Nanobody substitutions against a PRD domain-containing protein

Target, a PRD domain-containing protein: MNDMGEQVTEIGELADRMLAQVYALLSEHHIIPNAVQEQMLTSHVRAMAHRSVTGEPLPEVDASLFDEISAESMALARDIVAAFGNLPEEEAWLLSVHFEVAKDNL

Starting nanobody binder, numbered sequentially along the chain: EVQLVESGGGLVQPGGSLRLSCAASGFTLEYAAVSWVRQAPGKGLEWIGRITLFYGINYNPSLKSLVTISRDNSKNTLYLQMNSLRAEDTATYYCARSRRRPDDYDYWGQGTTVTVSS

Here is the predicted structure of the unmutated complex.
Amino acid sequence: MNDMGEQVTEIGELADRMLAQVYALLSEHHIIPNAVQEQMLTSHVRAMAHRSVTGEPLPEVDASLFDEISAESMALARDIVAAFGNLPEEEAWLLSVHFEVAKDNL
Amino acid sequence: EVQLVESGGGLVQPGGSLRLSCAASGFTLEYAAVSWVRQAPGKGLEWIGRITLFYGINYNPSLKSLVTISRDNSKNTLYLQMNSLRAEDTATYYCARSRRRPDDYDYWGQGTTVTVSS
Repeated sequence: MNDMGEQVTEIGELADRMLAQVYALLSEHHIIPNAVQEQMLTSHVRAMAHRSVTGEPLPEVDASLFDEISAESMALARDIVAAFGNLPEEEAWLLSVHFEVAKDNL
Repeated sequence: EVQLVESGGGLVQPGGSLRLSCAASGFTLEYAAVSWVRQAPGKGLEWIGRITLFYGINYNPSLKSLVTISRDNSKNTLYLQMNSLRAEDTATYYCARSRRRPDDYDYWGQGTTVTVSS
């Protein structure tokens, strides 16, 4: 049967693996988040991992809020969402905001 | 059902302060863009400011020294703190969910009225 302690461990392990992939991808593209952006990105990826493991649905998101996201940031976010394997496209929209704001640091 | 409900309006003396609340239901405030907008009697709408996804708070430059917008995600509630109030701040204050632009609103609250009078 499902063990809540086992899910918590699984979520944490998935989040750690996915964060490592995120930072590798950002480094490859010369995107360097500041300290606040890192904290928010980490929290966001943990929430993605939670939804991936538990099946909890993503709240409704208005697509029009993402019209100004660069093609680069969206493509990077889509790569990460694809690596999760079971998350909806809207997860890439939300994740892309974190990548986009980090690009503006330089 | 999307709803926005403003509260906290009332009568306040010049120089005073007031905090307005906007309780959101039917959507997650953290994943949306929501503005405070006001309308003085007999005037058009004036945008006060917007809070948006994660990082974004933007203010009308002419009001930014007088107002502070904040959000409590656990209560799904947006706040407007107003200080050093003047008679010209008398208005009905609305929160409104923005789509893409600050003036592109798809849902409005009913408004809460602030009267600044001695």

Every structure and outcome here comes from computation, not from laboratory measurement.

1. Binder Thr28, in CDR1, rests against target Pro59. Would you expect T28V to loosen the binder's modelled hold on the target? Prediction: No, it tightens it, and this variant becomes the current lead. Val28 keeps the contact, and a nonpolar side chain may suit the proline ring better. Elsewhere, binder Asp106 no longer lies near the like-charged target Asp62.

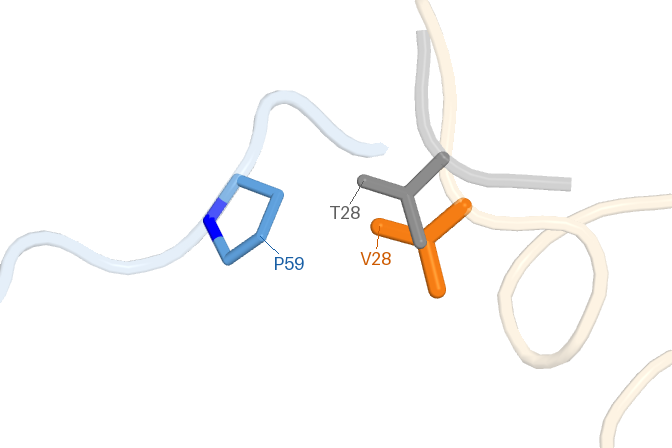
T28V beside target Pro59, with the old side chain gray, the new one orange and target residues blue. Throughout, dashed lines are the polar contacts of just the one model drawn; the description keeps to bonds found in a majority of the models.

2. Binder Arg100, in CDR3, touches target Ser64 and forms a salt bridge with Asp67. Does the R100V variant show enhanced predicted affinity over the current lead? Prediction: No, greatly diminished. No reliable bound arrangement emerges, possibly because valine has neither the reach nor the charge to pair with Asp67.

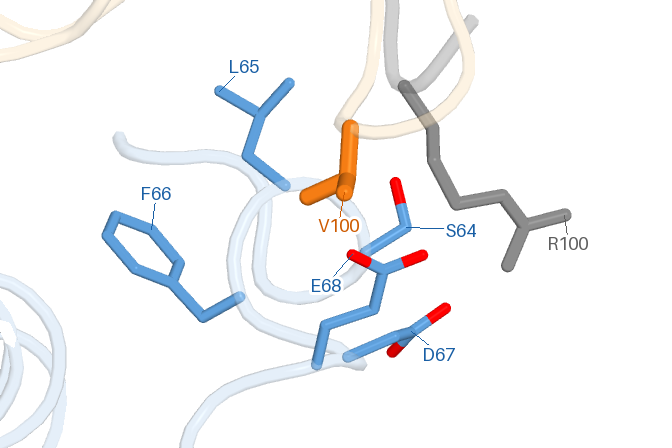
R100V near target residues Ser64 through Glu68.

3. Binder Leu29, in CDR1, makes no consistent contact with the target. Can you tell whether L29V damages the modelled interface? Prediction: No, binding likely holds about level, and the lead is unchanged. Val29 also lacks a steady partner, which may be why shortening this side chain matters little.

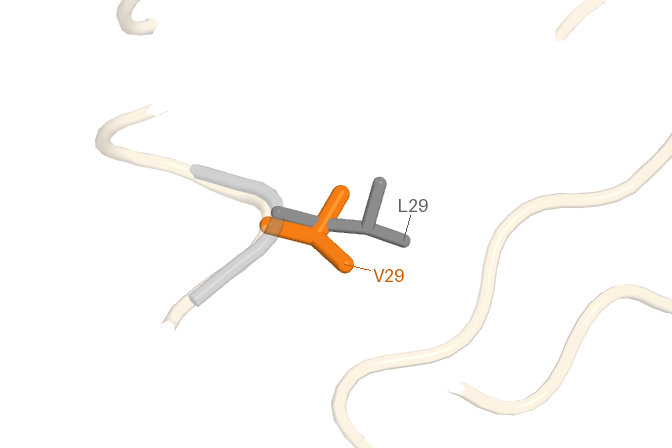
L29V, with no target residue near enough to draw.

4. Binder Tyr55, in CDR2, lies against target Gln37, Met40, Val97, His98 and Val101, and hydrogen-bonds to His98. Would you expect Y55M to loosen the computed hold? Prediction: Yes, it loosens sharply. The binder cannot be placed with confidence. Methionine is hydrophobic, but it lacks the ring and hydroxyl that probably fit tyrosine to this helical surface.

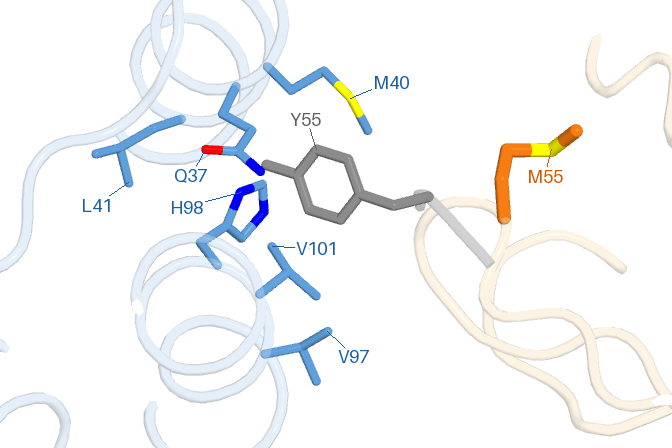
Y55M among target Gln37, Met40, Val97, His98 and Val101.

5. In CDR2, binder Leu53 touches target Leu65, Phe66 and Val97, while binder Tyr55 occupies the site around target His98. Does L53K/Y55L enhance predicted affinity over the current lead? Prediction: No, it is greatly diminished. The complex becomes uncertain. Putting a charge against a hydrophobic patch and removing the tyrosine could both hurt, and this round cannot separate them.

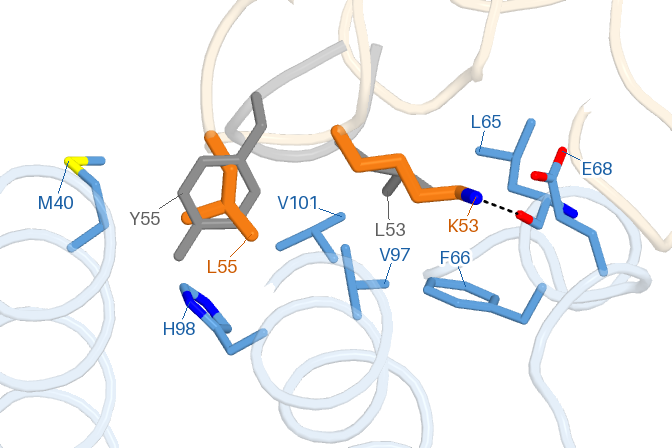
L53K/Y55L near target Met40, Leu65, Phe66, Val97 and His98.

6. Binder Arg100 meets target Ser64 and pairs with Asp67. Can you tell whether R100W damages the modelled interface? Prediction: Yes, binding likely suffers. The binder shifts, and Trp100 lies against target Ile69, Val97, Glu100 and Val101, with a backbone-to-backbone hydrogen bond to Leu65. Binder Arg97 gains a salt bridge to target Asp62, and both it and binder Arg99 lean on target Leu65. These gains apparently fail to offset the losses: the Asp67 salt bridge, the lead's hydrogen bond from binder Tyr31 to target Arg51, and the contacts of binder Leu53 and Tyr55 with target Leu65 and Val97, respectively.

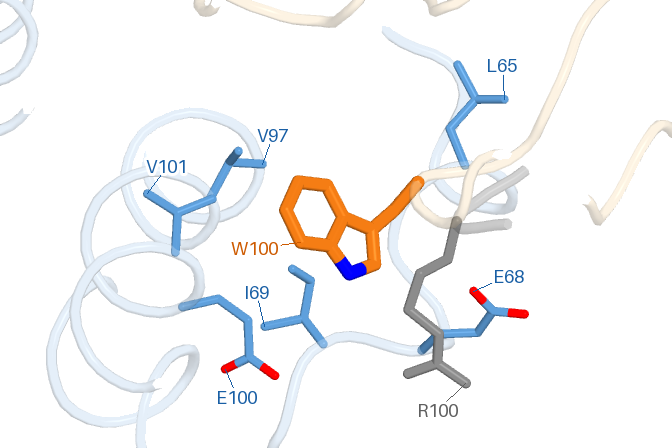
R100W near target Leu65, Ile69, Val97, Glu100 and Val101, with the old binder laid onto the new pose.

7. Binder Tyr55 hydrogen-bonds to target His98 amid Met40, Val97 and Val101. Would you expect Y55N to loosen the modelled hold? Prediction: Yes, by a wide margin. No dependable binding position is found. Asparagine can form hydrogen bonds, but it is probably too short and polar to replace the ring's packing.

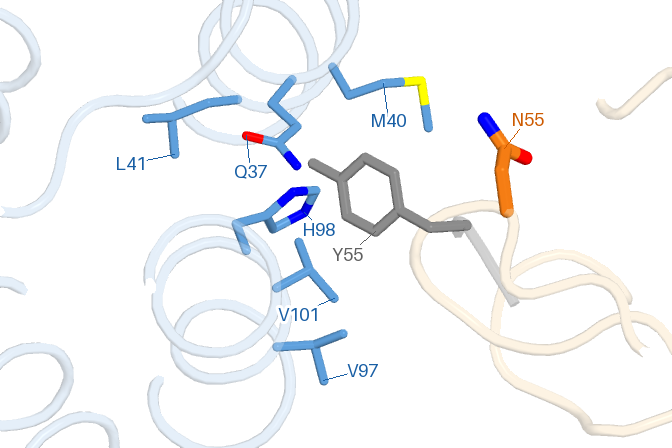
Y55N laid onto the earlier design's pose, near target Met40, Val97, His98 and Val101.

8. Binder Tyr31, in CDR1, touches target Pro59 and Leu94 and hydrogen-bonds to Arg51. Does the Y31F variant show enhanced predicted affinity over the current lead? Prediction: No, diminished. Phe31 keeps both nonpolar contacts and adds target Leu58, but it has no hydroxyl for Arg51. That bond seems to be worth more than the extra packing.

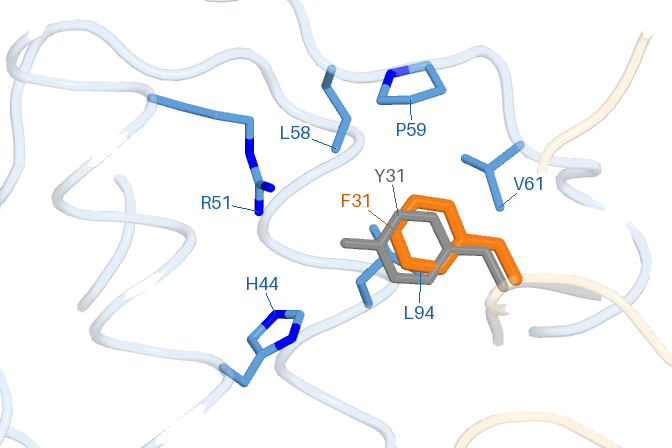
Y31F among target Arg51, Leu58, Pro59 and Leu94.

9. Binder Arg100 lies along target Ser64, its charge paired with Asp67. Can you tell whether R100E damages the computed interface? Prediction: Yes, binding likely suffers. Glu100 loses the salt bridge and sits near target Glu68, so repulsion from this acidic loop is a plausible cause. Binder Tyr31 also loses its hydrogen bond to target Arg51.

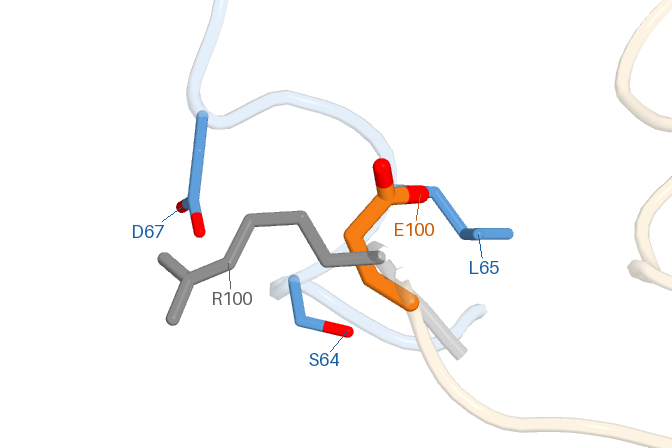
R100E beside target Ser64, Leu65 and Asp67.

10. Binder Tyr55 spans target Gln37, Met40, Val97, His98 and Val101. Would you expect Y55H to loosen the modelled hold? Prediction: Yes, it loosens greatly. The binder's placement becomes unreliable. Aromatic character alone appears insufficient, perhaps because histidine's smaller, more polar ring cannot cover the same surface.

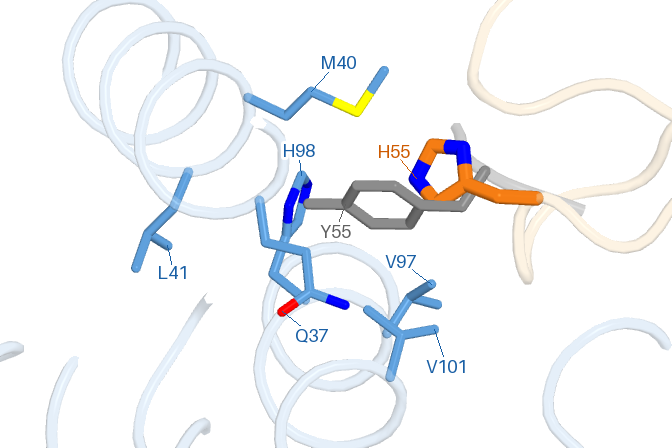
Y55H among target Gln37, Met40, Val97, His98 and Val101.

11. Binder Arg99, in CDR3, only grazes target Asp62, Ser64 and Leu65. Does R99N enhance predicted affinity over the current lead? Prediction: No, it is diminished. Asn99 makes a hydrogen bond to target Ser64 involving the backbone, while binder Tyr31 loses its bond to target Arg51. Even with little direct contact, a positive charge may help near this acidic loop.

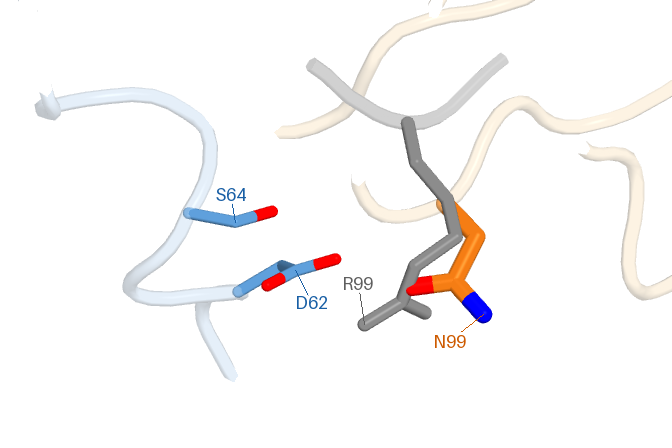
R99N beside target Asp62 and Ser64.

12. In CDR1, binder Tyr31 engages target Arg51, Pro59 and Leu94, and binder Ala33 brushes target Leu65. Can you tell whether Y31I/A33Y damages the modelled interface? Prediction: Yes, binding likely suffers badly. No trustworthy complex results. Isoleucine gives up the ring and hydroxyl, and a tyrosine at 33 may crowd Leu65, but neither substitution is tested alone.

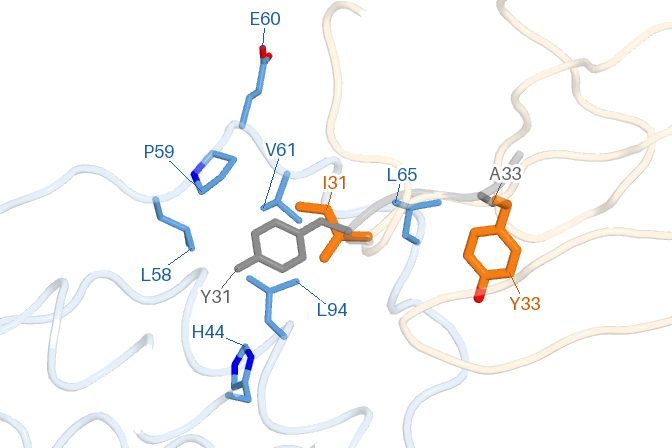
Y31I/A33Y near target His44, Pro59, Leu65 and Leu94.

13. Binder Phe54, in CDR2, contacts target Met40, His44, Leu94, Val97 and His98, and its neighbor Tyr55 hydrogen-bonds to that same His98. Would you expect F54S/Y55F to loosen the computed hold? Prediction: Yes, severely. The bound arrangement is left in doubt. The pair removes a well-packed ring at 54 and a hydroxyl at 55, and either loss or both could be responsible.

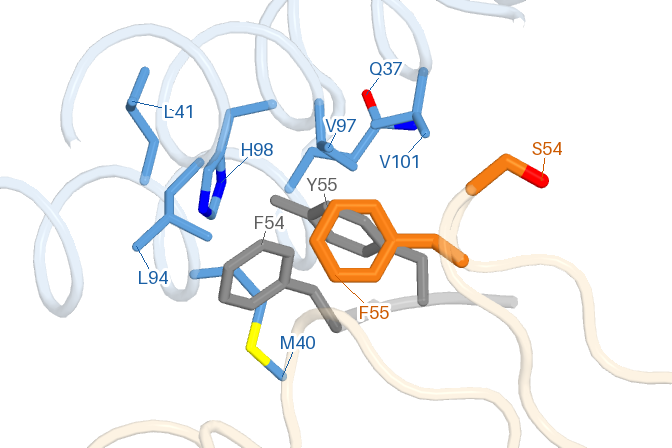
F54S/Y55F among target Met40, Leu94, Val97 and His98.

14. Binder Arg99 skims target Asp62, Ser64 and Leu65, while binder Arg100 pairs with target Asp67. Does the R99S/R100N variant show enhanced predicted affinity over the current lead? Prediction: No, diminished. Ser99 makes only glancing contact with target Asp62 and Ser64, as Asn100 does with Ser64. The salt bridge is gone, and short neutral side chains presumably offer the acidic loop little attraction.

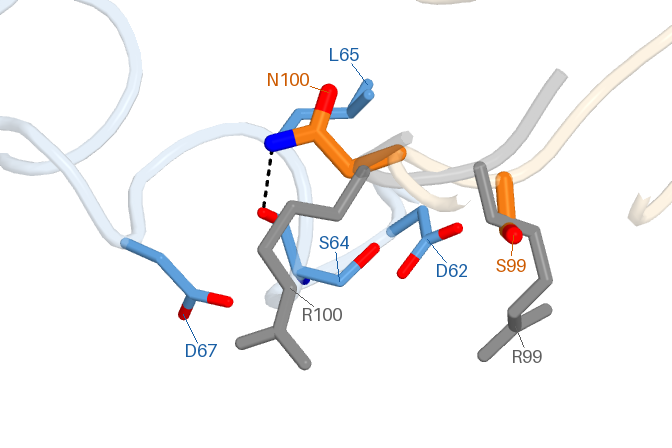
R99S/R100N beside target Asp62, Ser64, Leu65 and Asp67.

15. In CDR1, binder Leu29 has no steady target partner, and binder Ala32 lightly touches target Leu65. Can you tell whether L29V/A32S damages the modelled interface? Prediction: No, it likely benefits binding, and both substitutions join T28V in the current lead. The contacts are essentially unchanged and do not explain the gain. Since L29V alone is about neutral in round 3, the benefit probably comes from Ser32, by itself or together with Val29.

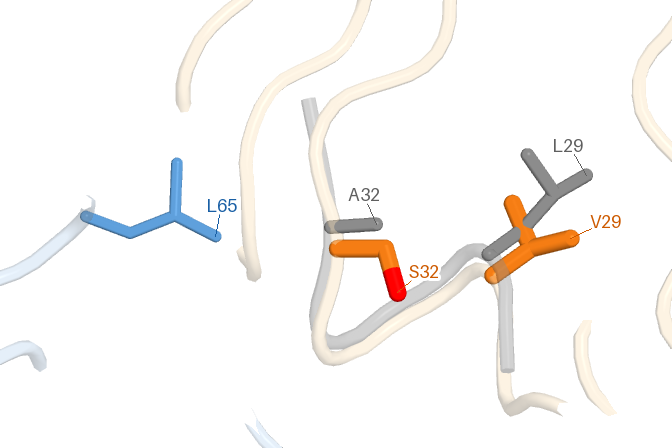
L29V/A32S with target Leu65.

16. Binder Gly26, in CDR1, has no lasting contact with the target. Would you expect G26Q to loosen the computed hold? Prediction: No, it tightens it, and G26Q is carried into the current lead. Gln26 makes no steady contact either, so the interface offers no direct explanation. Replacing a flexible glycine might steady the loop.

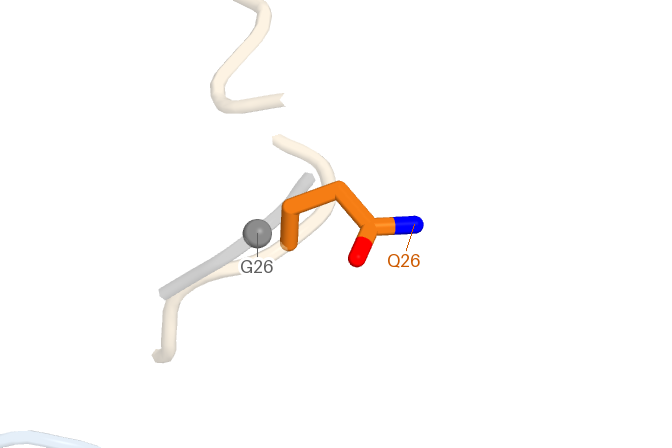
G26Q, with no target residue near enough to draw.

17. In the current lead, binder Leu53 nestles against target Leu65 and Phe66. Does the L53Y variant show enhanced predicted affinity? Prediction: No, greatly diminished. The binder has no well-defined position on the target. Tyrosine may be too bulky, or its tip too polar, for a hydrophobic patch that accommodates leucine.

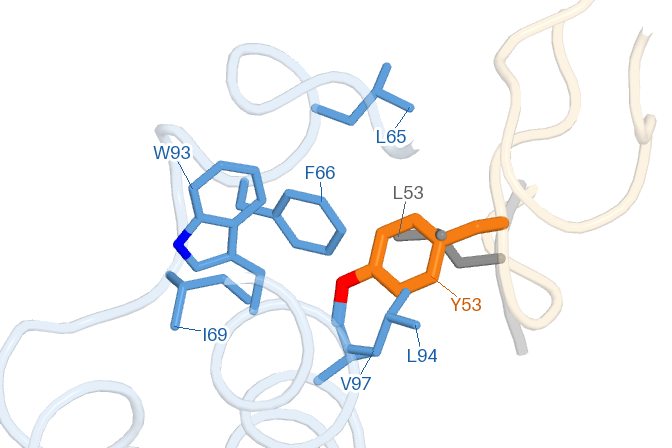
L53Y among target Leu65, Phe66, Ile69, Trp93 and Val97.

18. Binder Tyr31 now touches target His44 as well as Pro59 and Leu94, and hydrogen-bonds to Arg51. Can you tell whether Y31F damages this lead's modelled interface? Prediction: Yes, binding likely suffers greatly. Phe31 retains Pro59 and Leu94 but loses His44 and the hydrogen bond, and binder Arg100 loses a salt bridge that the lead makes with target Glu68. As in round 8, the hydroxyl appears important, and removing it costs more in this background.

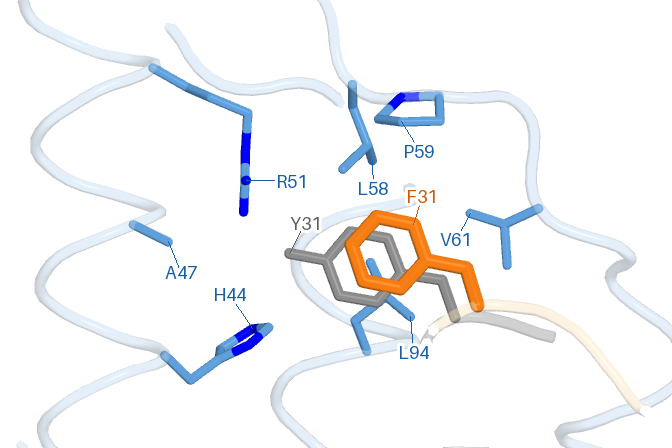
Y31F among target His44, Arg51, Pro59 and Leu94.

The best design overall is the lead from round 16, G26Q/T28V/L29V/A32S. It is predicted to bind far better than the starting design, and its interface is modelled with confidence.

Its sequence: EVQLVESGGGLVQPGGSLRLSCAASQFVVEYSAVSWVRQAPGKGLEWIGRITLFYGINYNPSLKSLVTISRDNSKNTLYLQMNSLRAEDTATYYCARSRRRPDDYDYWGQGTTVTVSS

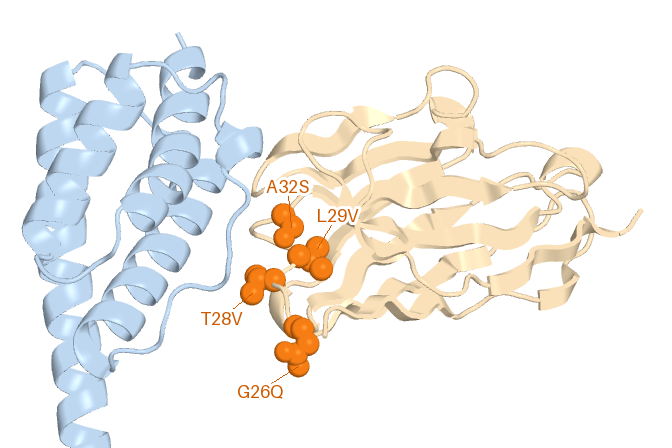
The whole final complex, with the target pale blue, the binder pale orange and the G26Q/T28V/L29V/A32S side chains as orange spheres.

Against this target, the predictions favor a hydrophobic, largely aromatic CDR2. Binder Tyr55 covers target Gln37, Met40, Val97 and Val101 and hydrogen-bonds to His98. Binder Phe54 lies against target His44, Leu94, Val97 and His98, though it is never varied alone, and binder Leu53 supplies an aliphatic side chain for target Leu65 and Phe66.

In CDR1, they favor tyrosine at 31, with its ring on target His44, Pro59 and Leu94 and its hydroxyl available to Arg51. The best design also sets binder Val28 against target Pro59 and keeps the small binder Ala33 against target Leu65. Binder Gln26 and the Val29/Ser32 pair are favored for reasons the contacts do not reveal. In CDR3, the preference is for positive charge facing the target's acidic loop: binder Arg99 pairs with target Asp62, and binder Arg100 with target Asp67 and Glu68.

The predictions argue against replacing binder Tyr55, removing the hydroxyl at 31, putting tyrosine at 53, or giving up either arginine at 99 and 100. Lysine at 53, serine at 54 and tyrosine at 33 are suspect, though each appears only alongside another substitution. Every predicted gain comes from CDR1 substitutions at or beyond the edge of the interface, with the main contact residues left in place.